# Nanobody designs against SarZ

The target was SarZ, an HTH-type transcriptional regulator from Bacillota.

Target sequence: MSYDNLKIDNQICFALYACSKEMIKQYQPLLAPLGITYTQYIVLLVLWERDNITVKELGEPLHLDSGTLTPLLKKLEVQGLVERIRSTGDERNVYIKLTKRGIALKEEARKIPEKMFCSTGMSLDEANSIHKQLKSLLEKLM

Starting nanobody (both chains numbered sequentially): EVQLVESGGGVVQPGGSLRLSCVASRIDLSIRTMAWYRQTPGNQRDWLATIFPDGYTRYADSVKGRFTVSRDNAKNTVYLQMNSLRPEDTALYYCRDFIEDYWGQGTLVTVSS

The predicted pose of the binder on its target:
Amino acid sequence: MSYDNLKIDNQICFALYACSKEMIKQYQPLLAPLGITYTQYIVLLVLWERDNITVKELGEPLHLDSGTLTPLLKKLEVQGLVERIRSTGDERNVYIKLTKRGIALKEEARKIPEKMFCSTGMSLDEANSIHKQLKSLLEKLM
Amino acid sequence: EVQLVESGGGVVQPGGSLRLSCVASRIDLSIRTMAWYRQTPGNQRDWLATIFPDGYTRYADSVKGRFTVSRDNAKNTVYLQMNSLRPEDTALYYCRDFIEDYWGQGTLVTVSS
Repeated sequence: MSYDNLKIDNQICFALYACSKEMIKQYQPLLAPLGITYTQYIVLLVLWERDNITVKELGEPLHLDSGTLTPLLKKLEVQGLVERIRSTGDERNVYIKLTKRGIALKEEARKIPEKMFCSTGMSLDEANSIHKQLKSLLEKLM
Repeated sequence: EVQLVESGGGVVQPGGSLRLSCVASRIDLSIRTMAWYRQTPGNQRDWLATIFPDGYTRYADSVKGRFTVSRDNAKNTVYLQMNSLRPEDTALYYCRDFIEDYWGQGTLVTVSS
């Protein structure tokens, strides 16, 4: 009986996992001087596009729930990068707003995407193709 | 042209202290995020400390509690105070304008008994 379907090299799930881990690891030298982790960085990316949104609205583009986001946001607040603001009429709605430092950090981060893209060795066409396929897969899995 | 000039390196015994200076010309350090790095032969530059325009600071775990970054805007200078130096701190030390990627030439620190 063949067990080829159980070989690690035949697993798409492991290929995705390994690529994700390696890419996130390569962010560390770029993000450490800014005092933020990869997961904090993707939160800031959303807020730099759309400030003053609820935790739920922040979680939607990131595919993260409030249970995952809340500890992350507390660390960002302690670092002075965001404020967590409760709605006057509904304490369950927490708005996330960038501080002056949080807004200013965008400038320090503006070269990070280019540096990461260069580190992959991919052409623009390869990167666009992979991105499209990964978004398609994510949509199918949801 | 932008220039960053490091100084203050030298030879010191383990447990000793040094203060490095980074003097800038043609950029206003008061509005810049500045960082210190170090490099040993054959290795990548390692980040040590960052100072932001508002005075907030960040440190690598390897130097936290021993190194302090500070700034004197009147002198357009960034400092790295290094205390409790160890042999593994021996390296070429660089300052950097983080946003525009200007680097100094480096100043050598040797920690040996």

All structures and binding outcomes here come from prediction, not from experiment.

## Y56L

By the model's reckoning, Y56L bound more weakly than the starting design, which served as the reference. The binder's Tyr56, in CDR2, had lain against target Arg101, and with leucine no reliable pose emerged. A flat aromatic ring may suit the arginine better than a branched aliphatic group.

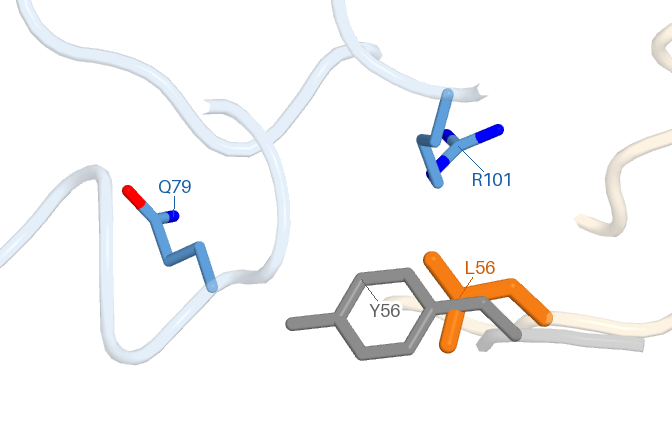
Y56L near target Gln79 and Arg101, with the old side chain in gray, the new one in orange and target residues in blue. The close-ups each come from a single predicted structure, whose polar contacts are dashed; the text goes by what most predictions agree on, which may be fewer bonds.

## T33I

With T33I, predicted binding came out far weaker than the reference. Thr33 in CDR1 had packed against target Glu108 and hydrogen-bonded to it. The variant could not be placed confidently, possibly because isoleucine adds bulk and lacks the hydroxyl.

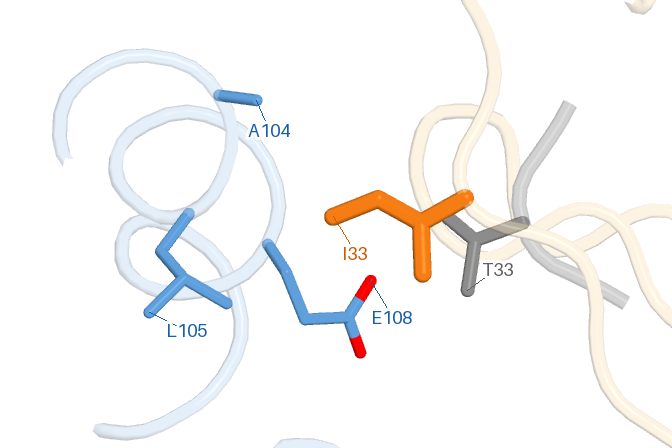
T33I with target Ala104, Leu105 and Glu108.

## F98L

For F98L, the computed affinity improved, and this design became the reference. Phe98 in CDR3 had touched target Pro33, Leu34 and Glu108, whereas leucine touched only Pro33. The lost contacts do not explain the gain, though a smaller side chain may have let its neighbors settle better.

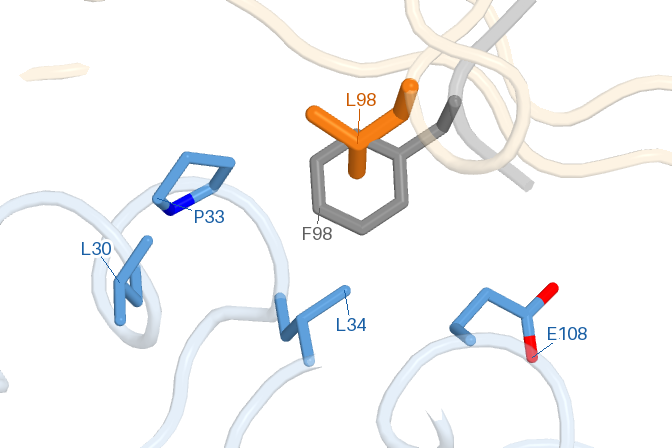
F98L with target Leu30, Pro33, Leu34 and Glu108.

## T50W

T50W hurt predicted binding badly. Thr50 in CDR2 had hydrogen-bonded to the backbone of target Pro33, and the tryptophan variant had no dependable pose. A residue that close to the target's main chain probably has little room for an indole.

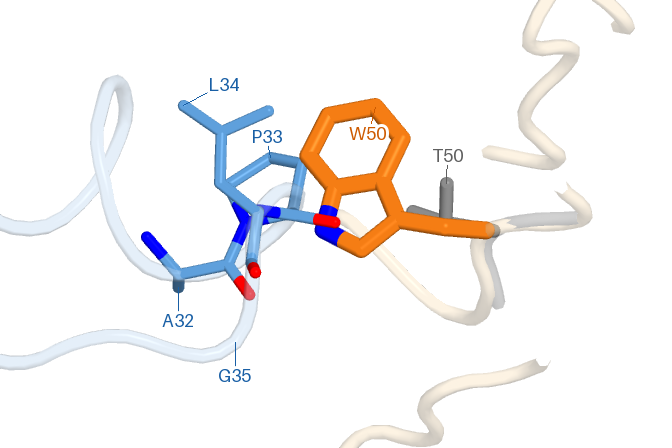
T50W laid onto the earlier design's pose, with target Ala32, Pro33, Leu34 and Gly35.

## Y56H

The predicted change for Y56H was a large decrease in binding. Histidine kept tyrosine's packing against target Arg101 and even added a hydrogen bond to it. These contacts do not account for the loss, but the position may prefer a larger, less polar ring.

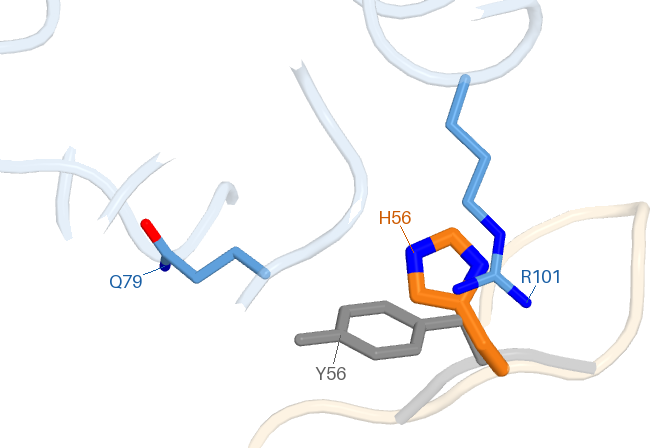
Y56H beside target Gln79 and Arg101.

## R96Q

R96Q was predicted to bind about as tightly as the reference and was not kept. Arg96 in CDR3 had placed a positive charge near target Lys115. Glutamine made no lasting target contact, while the binder's Glu100 gained a backbone hydrogen bond to target Lys111. Any repulsion from the arginine apparently cost little.

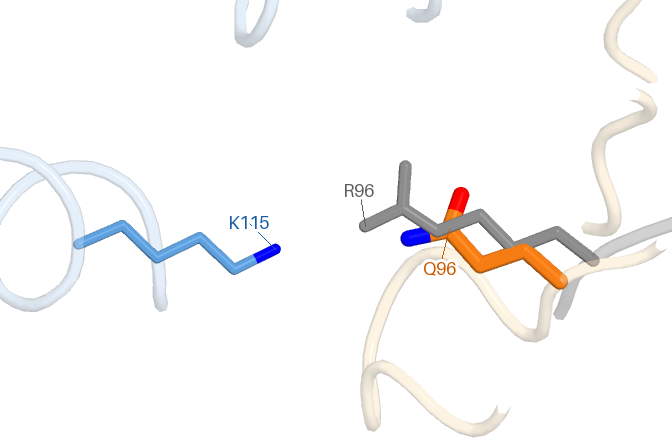
R96Q near target Lys115.

## T50Y/L98F/I99P

The model rated T50Y/L98F/I99P a far weaker binder than the reference, and its pose was uncertain. The mutations replaced Thr50, with its hydrogen bond to target Pro33, and reversed F98L. Proline also displaced Ile99 in CDR3, which had packed against target Glu107 and Glu108 and made a backbone hydrogen bond to Lys111. Crowding at 50 or a constrained loop could have contributed, but the effects could not be separated.

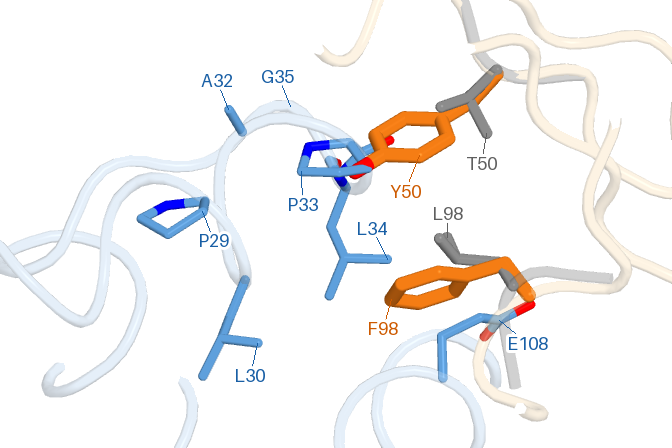
T50Y and L98F laid onto the earlier design's pose, with target residues including Pro33, Leu34 and Glu108.

## Y56F/R58K/E100T

With Y56F/R58K/E100T, modelled binding came out much weaker, and no convincing pose was found. In the reference, Tyr56 lay against target Arg101, Arg58 in CDR2 touched target Gly35, and Glu100 in CDR3 formed salt bridges with target Arg110 and Lys111. Losing that acid was a plausible cause, though this design did not isolate it.

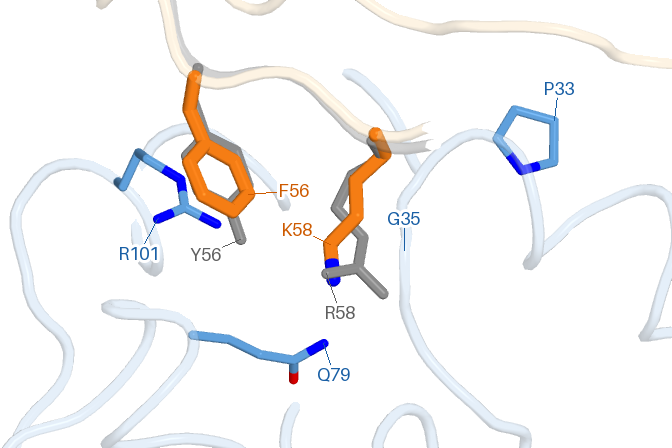
R58K and Y56F with target Pro33, Gly35, Gln79 and Arg101.

## D101T

For D101T, predicted affinity declined sharply. The binder's Asp101 in CDR3 had formed a salt bridge with target Lys115, which the neutral threonine only grazed. As a single mutation, it gave good reason to think that this charge pair mattered.

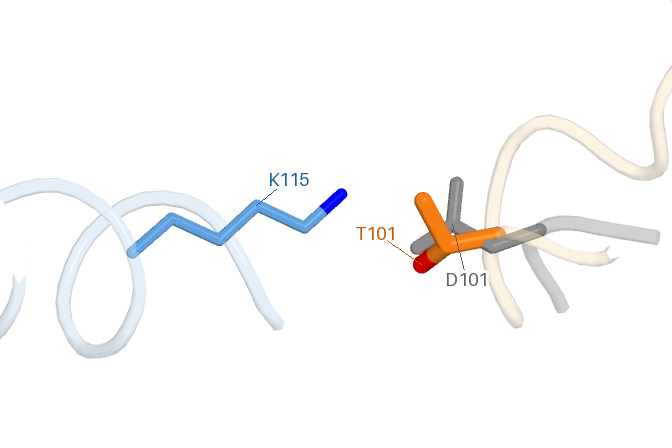
D101T near target Lys115.

## R58Y/E100D/D101Q

R58Y/E100D/D101Q greatly hurt computed binding. Tyr58 still touched target Gly35, but Asp100 scarcely reached target Arg110 and Lys111, and Gln101 offered target Lys115 a hydrogen bond in place of a salt bridge. The pose shifted, and the binder's Phe52 lost contact with target Glu108. Weaker charge pairing was a likely factor, although no one mutation could be blamed.

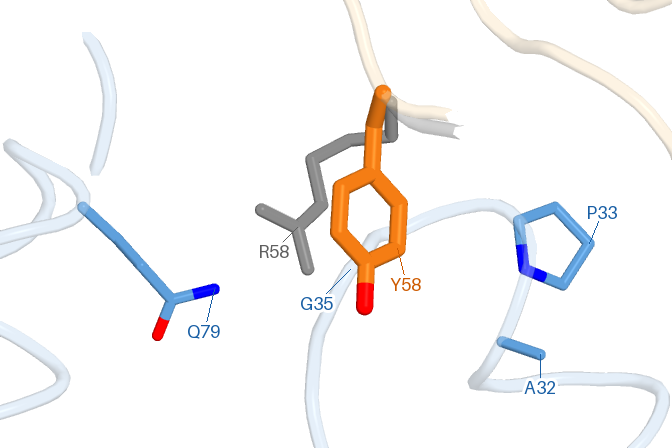
R58Y with target Ala32, Pro33, Gly35 and Gln79.

## F52Y

F52Y brought a large decrease in predicted binding. Phe52 in CDR2 had rested against target Leu34, Leu105 and Glu108, and the tyrosine variant lacked a trustworthy pose. The added hydroxyl may have been too bulky or too polar for this leucine-lined patch.

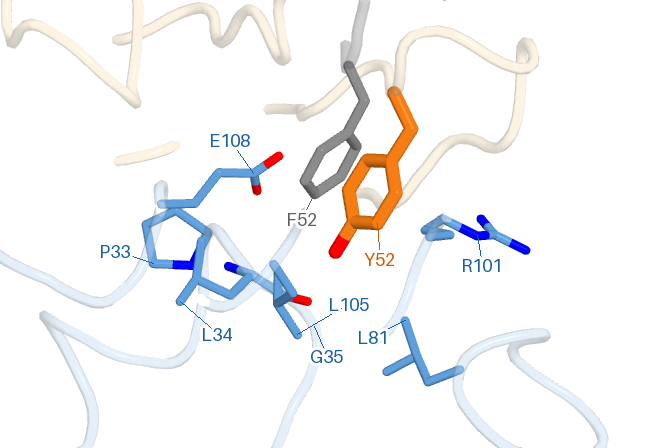
F52Y among target residues including Leu34, Leu105 and Glu108.

## T33Y

T33Y was expected to bind far more loosely than the reference. No reliable pose replaced the one in which the binder's Thr33 hydrogen-bonded to target Glu108. Tyrosine carries its hydroxyl much farther out, so together with T33I this suggested a need for a small polar residue.

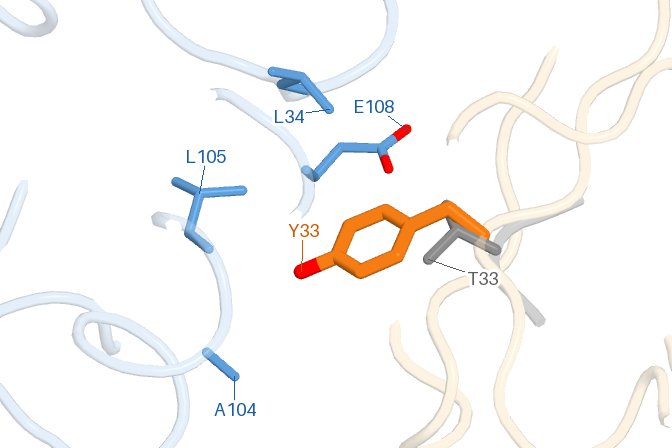
T33Y with target Leu34, Ala104, Leu105 and Glu108.

## Y56R

By the model's estimate, Y56R was a much weaker binder than the reference, with no well-defined pose. It put a positive charge where tyrosine had lain against target Arg101, so repulsion may have compounded the loss of the ring.

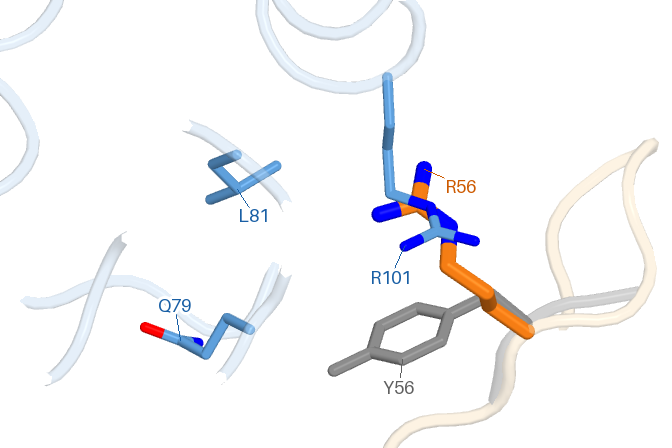
Y56R laid onto the earlier design's pose, with target Gln79, Leu81 and Arg101.

## T50D

With T50D, predicted binding came out far weaker, and the complex could not be modelled confidently. Aspartate is near threonine in size but normally cannot donate a hydrogen bond to a backbone carbonyl such as that of target Pro33. Taken with T50W, this suggested that the position needed both small size and a neutral donor.

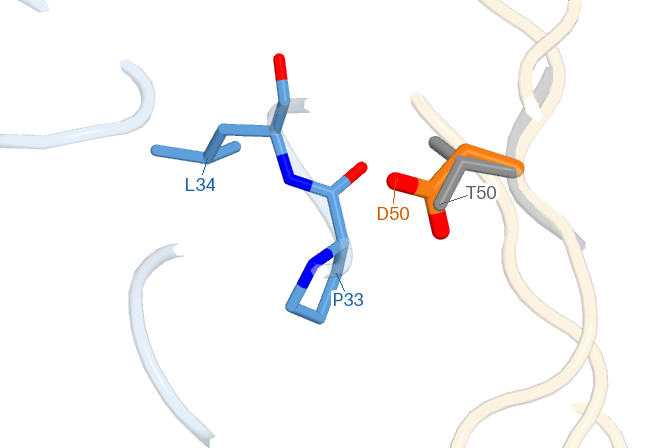
T50D laid onto the earlier design's pose, with target Pro33 and Leu34.

## F52M

For F52M, modelled affinity declined. Methionine kept phenylalanine's contact with target Leu34 but lost those with Leu105 and Glu108. The flexible chain preserved the hydrophobic character, which may explain why it cost less than tyrosine, yet it covered less of the patch.

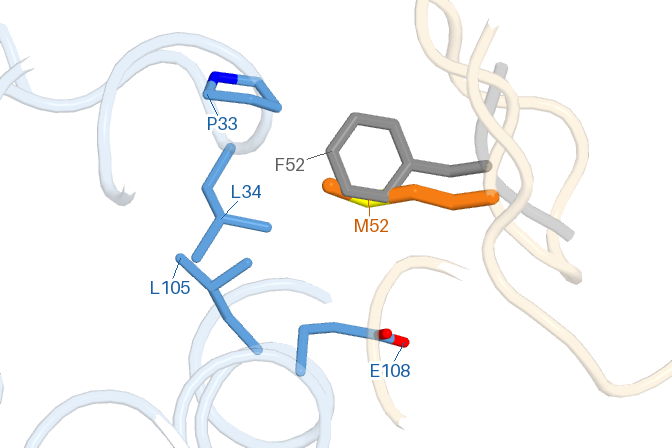
F52M with target Pro33, Leu34, Leu105 and Glu108.

## R96I

R96I neither helped nor hurt predicted binding and was set aside. Isoleucine removed the positive charge near target Lys115 and formed no stable contact of its own. With a polar and a hydrophobic replacement both tolerated, binder position 96 appeared to contribute little.

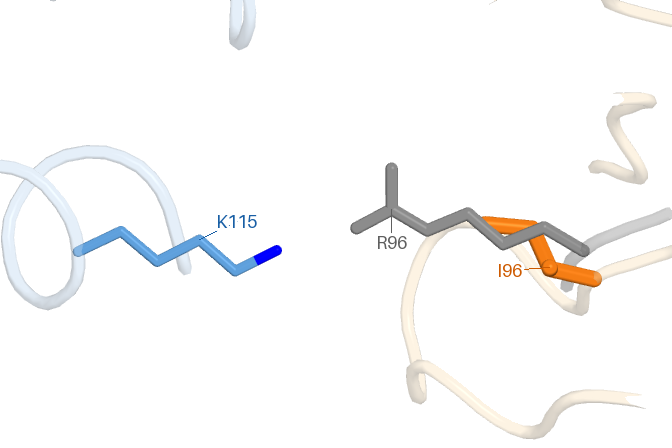
R96I near target Lys115.

## I99V

I99V gave an increase in predicted binding and became the reference, with F98L retained. Valine kept isoleucine's packing against target Glu108 and touched Arg110 instead of Glu107, while the backbone hydrogen bond to Lys111 was not seen. The shorter side chain may have seated CDR3 better, but the contacts alone did not show why it helped.

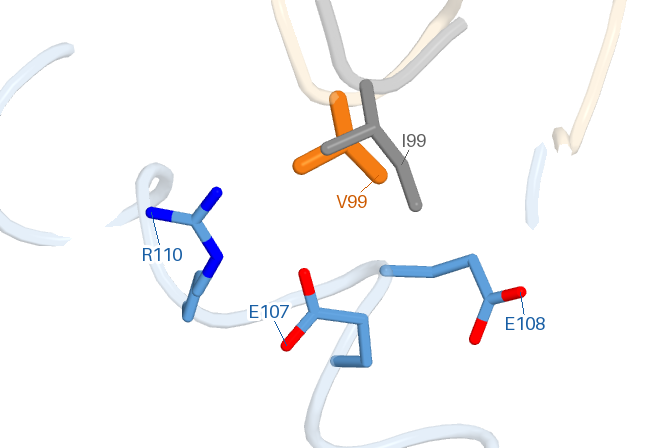
I99V with target Glu107, Glu108 and Arg110.

## Y56F/R58V/E100D

Y56F/R58V/E100D was predicted to bind more tightly than the reference, and all three mutations were kept. Phe56 and Val58 preserved the contacts with target Arg101 and Gly35. Glu100 had paired with target Arg110 and Lys111 but also sat near the like-charged Glu107. The shorter Asp100 kept only the Arg110 salt bridge and avoided Glu107, which may have helped.

No mutation could be credited alone. Y56F and E100D had each appeared in a much weaker combination, and both of those designs had also removed a CDR3 acid.

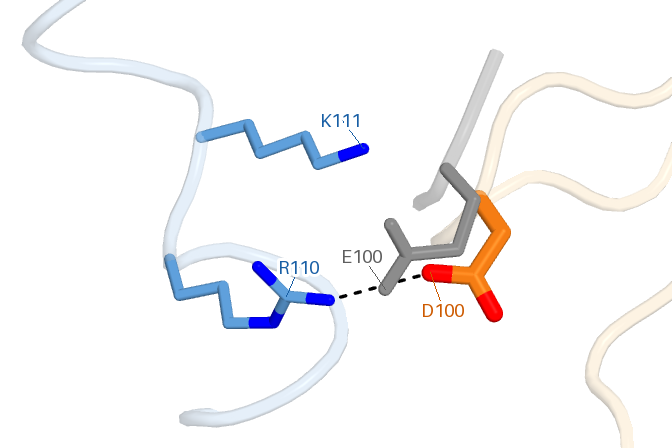
E100D with target Arg110 and Lys111.

## The resulting design

The best design overall carried Y56F/R58V/F98L/I99V/E100D. Its predicted binding was far stronger than that of the start, with moderate confidence in the interface.

Final sequence: EVQLVESGGGVVQPGGSLRLSCVASRIDLSIRTMAWYRQTPGNQRDWLATIFPDGFTVYADSVKGRFTVSRDNAKNTVYLQMNSLRPEDTALYYCRDLVDDYWGQGTLVTVSS

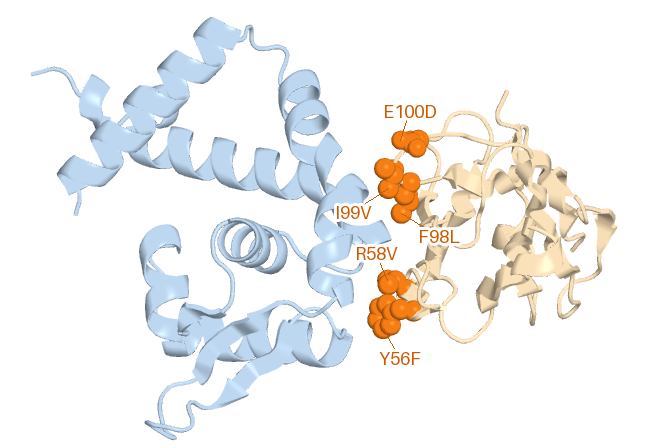
The whole final complex, with the target in pale blue, the binder in pale orange and side chains that differ from the start as orange spheres.

## What the predictions favor against SarZ

Around target residues Ala32 to Gly35 and the nearby Leu105 and Glu108, the predictions favored a close fit. They preferred threonine at binder positions 33 and 50, hydrogen-bonding to target Glu108 and the Pro33 backbone respectively, and phenylalanine at 52 against target Leu34 and Leu105. Every substitution tried at these three positions weakened predicted binding, so extra bulk at any of them, or an acid at 50, is best avoided.

Opposite target Arg101, they favored tyrosine or phenylalanine at binder position 56 over leucine, histidine or arginine. The binder's Asp54 also paired with that arginine, and its framework Trp47 lay against target Ala32 and Pro33, but neither was varied. Valine at 58 was supported only in combination.

In CDR3, they favored modest aliphatic side chains, leucine at 98 and valine at 99, followed by acids at 100 and 101 facing target Arg110 and Lys115. The evidence was clearest for Asp101, and every design that neutralized either acid had much weaker predicted binding. Position 96 tolerated both replacements tried, with no predicted benefit from removing its charge.